# Mutating a minibinder against bacterial dTDP-4-dehydrorhamnose 3,5-epimerase

Target epimerase: MSIEVRELSFPGVYEITPQRFSDERGFFSETYNAQVKTQIGADFVWVQDNHSHTVRTGVLRGLHYQLPPRAQDKLVRVSHGRAFDVIADLRKQSPTFGRWLGIELSAQKWNQLFVPKGFAHGYLTLEPNTEVLYKVSDNYSPEHERTICFDDETLAIDWPLEGRQPVLSPKDQQASSLGDADLPDTWEK

Starting minibinder, 64 residues: MTAYEAIQRARRAGFKPRRRLDVPGHPDLYALELSAADGTRLLLFIRDGRAVYFWDGEELIELD

The site comprised three stretches of the target: a loop and strand from Lys92 to Arg99, a loop from Glu153 to Ala156, and a partly helical segment from Ser177 to Leu183.

On the binder's first helix, Tyr4 lay against target Lys92, Phe97 and Leu183, while Arg11 formed a salt bridge with target Asp180. The binder's strands set Pro17, Tyr30 and Leu32 against target Glu153, Arg99 and Thr154, respectively.

All structures were computer models, and all effects on binding were predicted from them rather than measured. Each trial modified the baseline, meaning the best design up to that point.

## Trial 1: p.Gln8His

The helix mutation p.Gln8His sharply decreased predicted affinity. Binder Gln8 had only grazed target Gly179, and the variant could not be placed reliably on the target. So light a contact did not explain so large a loss.

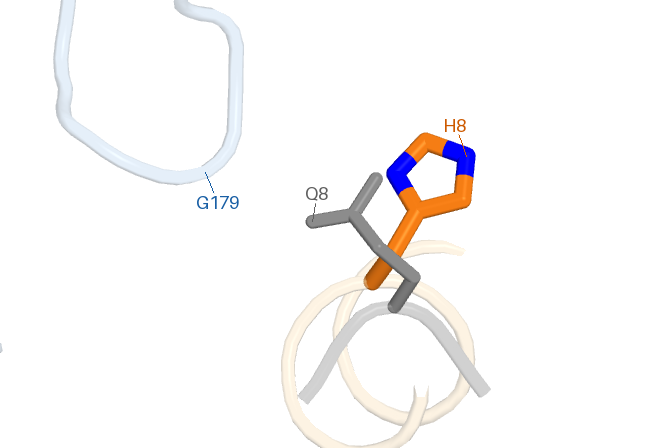
Binder p.Gln8His near target Gly179, with the old side chain gray, the new one orange and the target blue. Here and below, any dashes link polar atoms that lie close in one sampled model; the description keeps to bonds found in a majority of the models.

## Trial 2: p.Tyr4Phe/p.Tyr30Ser/p.Leu32Glu

The calculation strongly disfavored p.Tyr4Phe/p.Tyr30Ser/p.Leu32Glu, and gave no dependable complex. The binder lost a hydroxyl at position 4, lost the ring resting on target Arg99, and gained a charge where leucine had met target Thr154. Any of these could have contributed.

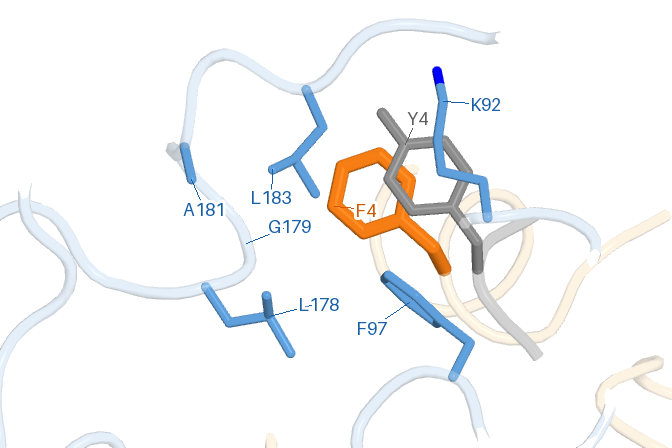
Binder p.Tyr4Phe among target Lys92, Phe97 and Leu183.

## Trial 3: p.Ala3Arg

With p.Ala3Arg, the design was expected to be a much weaker binder. Ala3, on the binder's helix, had just reached target Phe97. A long, charged arginine may have been hard to accommodate there, although its placement remained uncertain.

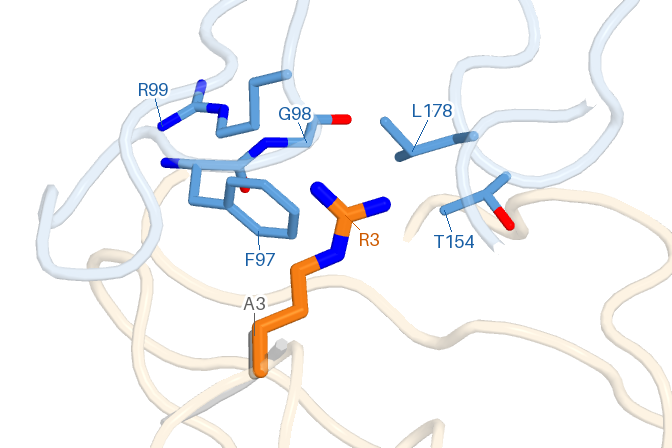
Binder p.Ala3Arg, overlaid on the baseline pose, near target Phe97, Arg99 and Thr154.

## Trial 4: p.Ile7Pro/p.Arg20Gln/p.Leu32Lys

Predicted affinity decreased with p.Ile7Pro/p.Arg20Gln/p.Leu32Lys, and no clear binding mode emerged. Replacing binder Arg20 removed a positive charge near target Arg99, in principle easing repulsion. However, proline may have distorted the helix, and lysine may have spoiled the packing against target Thr154. The starting design remained the baseline.

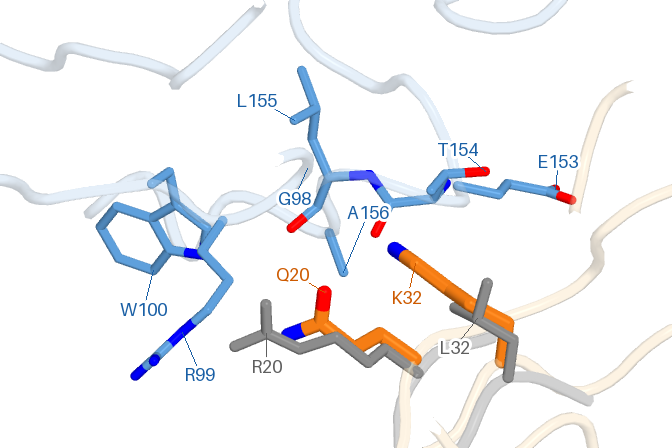
Binder p.Arg20Gln/p.Leu32Lys, overlaid on the baseline pose, near target Arg99, Thr154 and Ala156.

## Trial 5: p.Pro17Thr

The strand mutation p.Pro17Thr greatly increased predicted affinity and was carried forward. Binder Pro17 had leaned on target Glu153. Threonine kept that contact and added both packing and a hydrogen bond with target Thr154, whose backbone also gained a hydrogen bond from binder Arg20.

Threonine suits a β-strand and offers a hydroxyl, whereas proline constrains the backbone and cannot donate a hydrogen bond. Both differences probably helped the strand engage this polar loop.

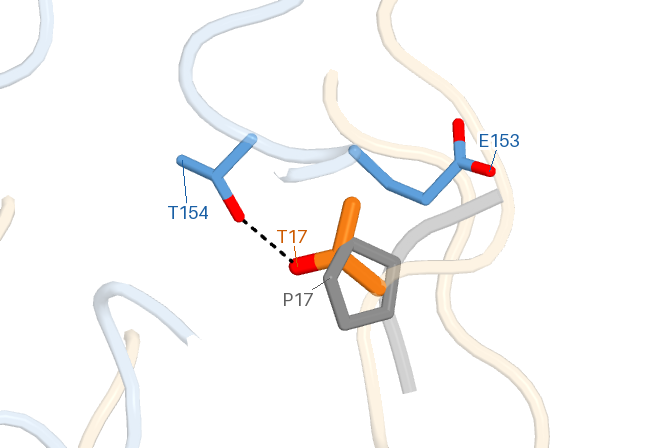
Binder p.Pro17Thr beside target Glu153 and Thr154.

## Trial 6: p.Thr17Arg

At the same position, p.Thr17Arg was heavily disfavored by the calculation. Arginine might seem a natural partner for target Glu153, but no credible complex formed. The short threonine's fit against target Thr154 apparently mattered more than an opposite charge.

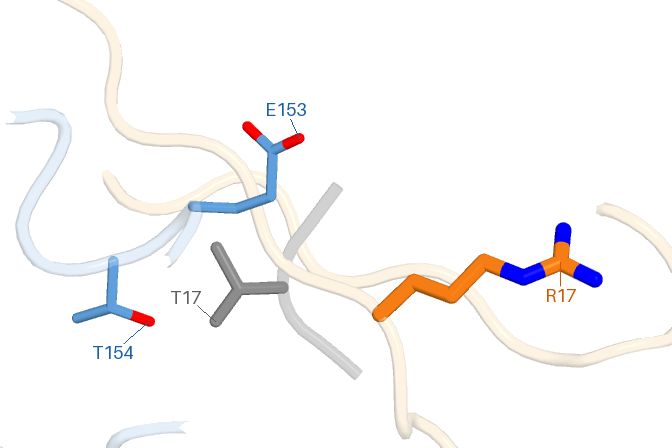
Binder p.Thr17Arg, overlaid on the baseline pose, beside target Glu153 and Thr154.

## Trial 7: p.Arg11Tyr

A large decrease in predicted affinity followed p.Arg11Tyr. Binder Arg11 had rested on target Gly179 and paired with Asp180, and the variant had no well-defined placement. Neutral tyrosine could not supply the salt bridge, which this particular baseline may have needed.

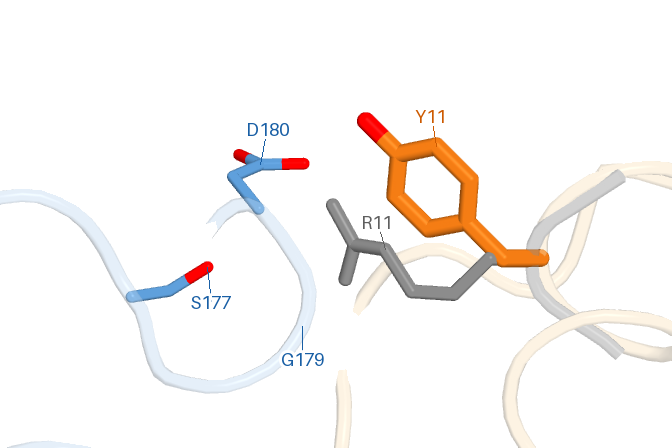
Binder p.Arg11Tyr, overlaid on the baseline pose, near target Ser177, Gly179 and Asp180.

## Trial 8: p.Arg11Lys

Predicted affinity was essentially unchanged by p.Arg11Lys, so the baseline kept arginine. Lysine preserved the salt bridge to target Asp180, and both it and binder Gln8 hydrogen-bonded to the backbone of target Gly179. Either positive side chain seemed adequate here.

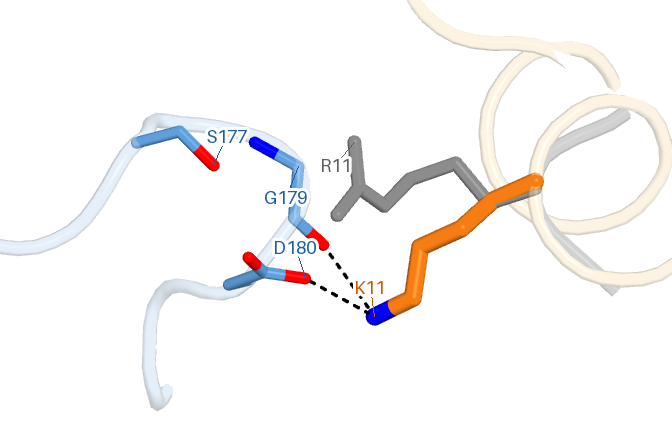
Binder p.Arg11Lys near target Ser177, Gly179 and Asp180.

## Trial 9: p.Tyr4Ile

The p.Tyr4Ile variant was expected to be a weaker binder. Isoleucine still touched target Lys92, Phe97 and Leu183, and binder Ala3 and Asp48 gained packing on target Phe97 and Pro95, respectively. However, binder Arg20 lost a hydrogen bond to the backbone of target Leu155. The smaller, branched side chain may also have covered the patch less fully than a ring.

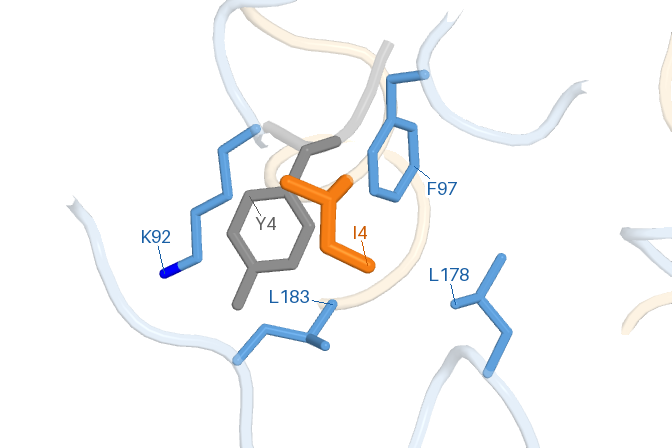
Binder p.Tyr4Ile among target Lys92, Phe97, Leu178 and Leu183.

## Trial 10: p.Leu32Ile

Introducing p.Leu32Ile decreased predicted affinity steeply. Binder Leu32 had sat against target Thr154, whereas its isomer yielded no trustworthy complex. Isoleucine is similarly hydrophobic but branches nearer the backbone, which suggested that shape mattered at this strand position.

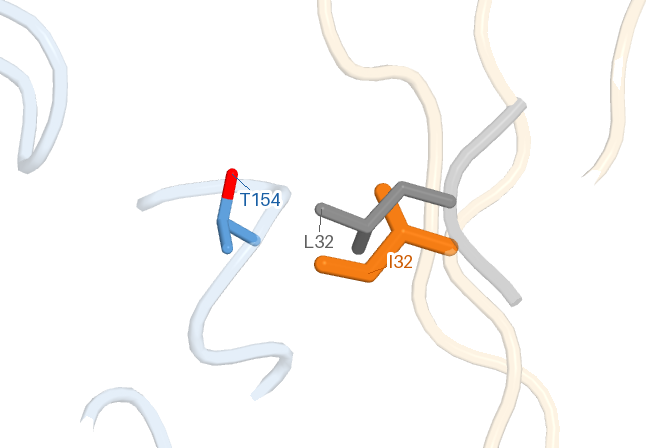
Binder p.Leu32Ile beside target Thr154.

## Trial 11: p.Tyr4Trp

The calculation favored p.Tyr4Trp, which joined Thr17 in the baseline. Tryptophan retained the contacts with target Lys92, Phe97 and Leu183. Elsewhere, binder Ala3 settled against target Phe97, and binder Gln8 hydrogen-bonded to the backbone of target Gly179. The broader indole ring plausibly covered more of this largely nonpolar patch, to which lysine's carbon chain can contribute.

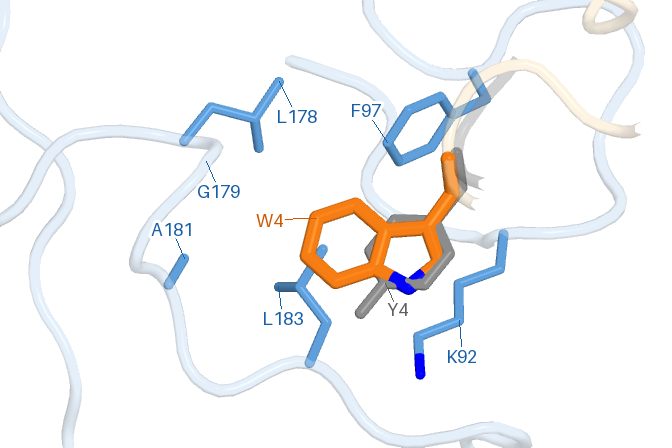
Binder p.Tyr4Trp among target Lys92, Phe97, Gly179 and Leu183.

## Trial 12: p.Trp4Phe

With p.Trp4Phe, predicted affinity decreased. Phenylalanine reached the same target residues plus Gly179, but binder Gln8 and Arg11 lost their hydrogen bonds to that glycine's backbone. A new hydrogen bond from Arg11 to target Ser177 and packing of binder Asp48 on target Pro95 apparently did not compensate. The smaller ring may have seated the helix differently.

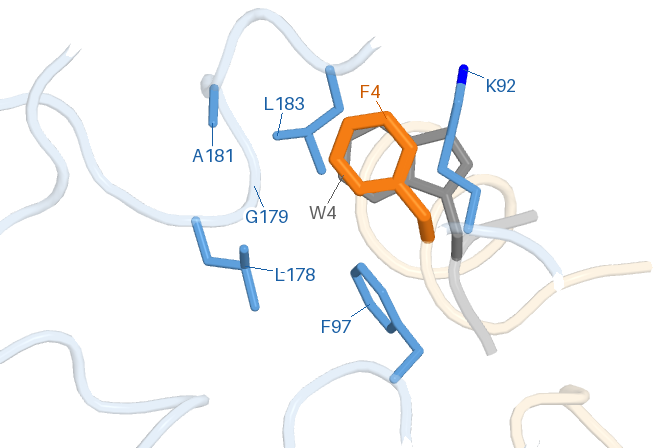
Binder p.Trp4Phe among target Lys92, Phe97, Gly179 and Leu183.

## Trial 13: p.Ile7Glu/p.Arg19Tyr/p.Tyr30Thr

A far weaker binder was expected from p.Ile7Glu/p.Arg19Tyr/p.Tyr30Thr, whose position on the target was unresolved. Binder Ile7 had brushed target Phe97 and Thr154, and binder Arg19 had skimmed target Glu153. Placing a charge near Phe97 or removing the Tyr30 ring from target Arg99 could have been costly, but the effects were inseparable.

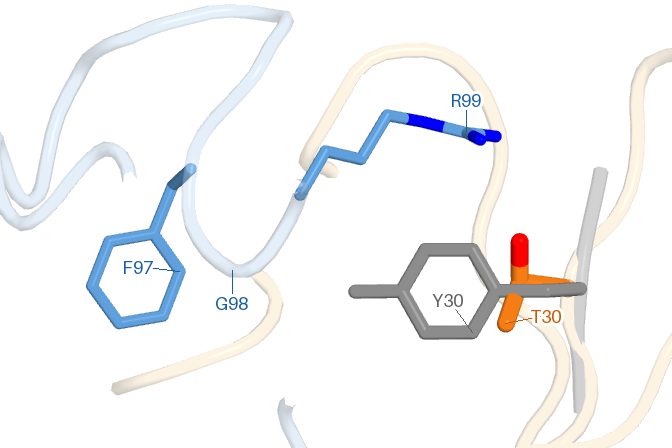
Binder p.Tyr30Thr, overlaid on the baseline pose, near target Phe97, Gly98 and Arg99.

## Trial 14: p.Thr17Leu/p.Leu32Gln/p.Asp48Asn

The combination p.Thr17Leu/p.Leu32Gln/p.Asp48Asn was strongly disfavored by the calculation and lacked a convincing bound model. Facing target Thr154, binder position 17 lost its hydroxyl and position 32 became polar. These seemed likelier causes than the change to binder Asp48, a loop residue only lightly touching target Ser94 and Pro95, although none was tested alone.

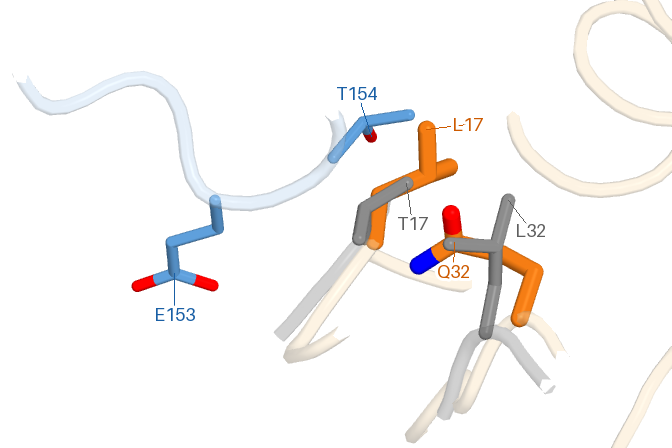
Binder p.Thr17Leu/p.Leu32Gln beside target Glu153 and Thr154.

## Trial 15: p.Gln8His/p.Arg11Tyr/p.Asp48Leu

Predicted affinity increased with p.Gln8His/p.Arg11Tyr/p.Asp48Leu, and all three mutations entered the baseline. Binder His8 kept the hydrogen bond to the backbone of target Gly179. Tyr11 gave up the salt bridge to target Asp180 but stayed against Gly179, which binder Trp4 now also contacted. Leu48 turned a glancing contact into packing on the nonpolar ring of target Pro95.

Both His8 and Tyr11 had been strongly disfavored alone on earlier baselines. Leu48, the presence of Trp4, or their own pairing may have changed their effect, so no single mutation could be credited.

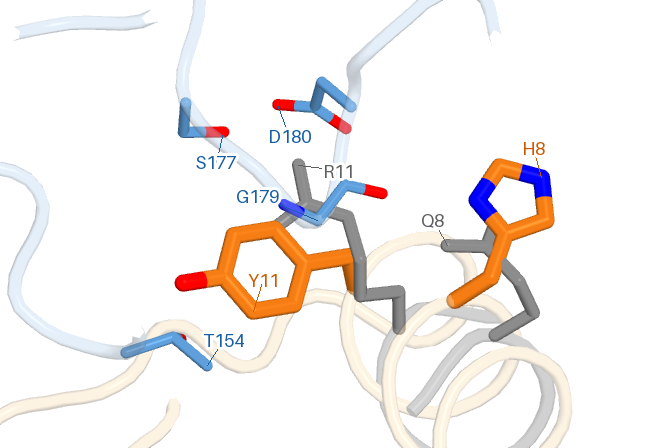
Binder p.Gln8His/p.Arg11Tyr near target Ser177, Gly179 and Asp180.

## Trial 16: p.Ala3Ile/p.Trp4Met/p.Arg18Tyr

The design carrying p.Ala3Ile/p.Trp4Met/p.Arg18Tyr was expected to bind much more weakly, and its orientation was uncertain. Binder Ala3 and Arg18 had made marginal contact with target Phe97 and Glu153, respectively. Exchanging the broadly packed Trp4 for flexible methionine was a plausible cause, as was crowding at position 3.

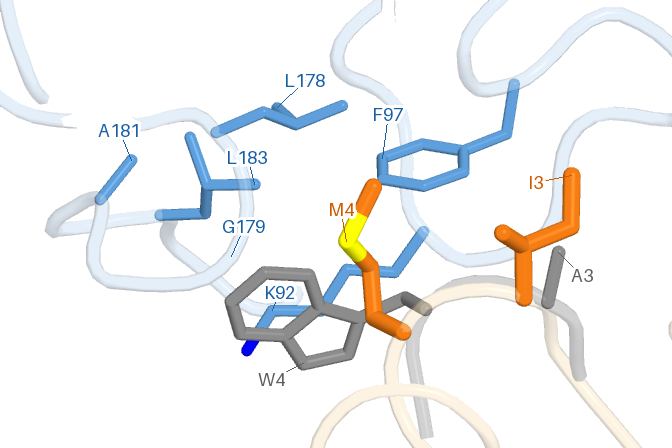
Binder p.Ala3Ile/p.Trp4Met, overlaid on the baseline pose, among target Lys92, Phe97 and Leu183.

## Trial 17: p.Thr17Ser/p.Leu32Gln/p.Gly49Asn

After p.Thr17Ser/p.Leu32Gln/p.Gly49Asn, predicted affinity decreased greatly, with no reliable complex to inspect. Serine lacked threonine's methyl group and glutamine replaced a nonpolar leucine, both next to target Thr154. Binder Gly49 had formed a backbone-to-backbone hydrogen bond with target Pro95, perhaps helped by glycine's conformational freedom. The individual effects remained unknown.

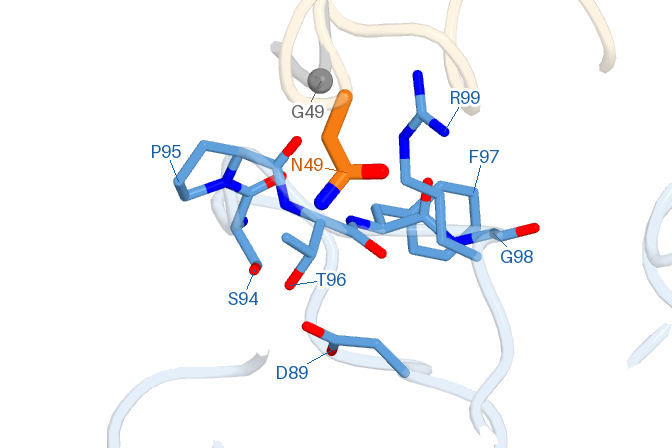
Binder p.Gly49Asn, overlaid on the baseline pose, near target Ser94, Pro95 and Phe97.

## The resulting design and what the predictions favored

The best design carried p.Tyr4Trp/p.Gln8His/p.Arg11Tyr/p.Pro17Thr/p.Asp48Leu. Its interface was modelled with confidence, and its predicted affinity was far above that of the starting design.

Final sequence: MTAWEAIHRAYRAGFKTRRRLDVPGHPDLYALELSAADGTRLLLFIRLGRAVYFWDGEELIELD

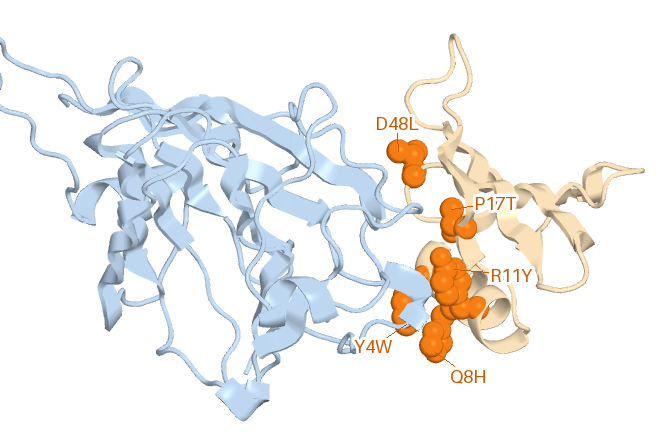
The whole final complex, with the target pale blue, the binder pale orange and the side chains that differ from the start as orange spheres.

Against target Glu153 and Thr154, the predictions favored a short, hydrogen-bonding threonine at binder position 17, supported by leucine at 32. Binder Arg20 bonded to the backbone of target Gly98 and Thr154 despite the like charge of Arg99 nearby. Over target Lys92, Phe97 and Leu183, a large aromatic at position 4 was preferred, with tryptophan the best of those tried.

Around these anchors, the favored design held target Arg99 with Tyr30 and the backbones of Pro27 and Asp28, and met target Pro95 with nonpolar Leu48 and the Gly49 backbone. Near target Gly179 and Asp180, the preference depended on context: arginine or lysine at position 11 suited an earlier baseline, while His8 and Tyr11 were favored only together, alongside Trp4 and Leu48.

The predictions argued against proline or arginine at binder position 17, isoleucine at 32, arginine at 3 and smaller side chains at 4. Polar residues at 32 and small ones at 30 also appeared worth avoiding, although that evidence came only from combined mutations.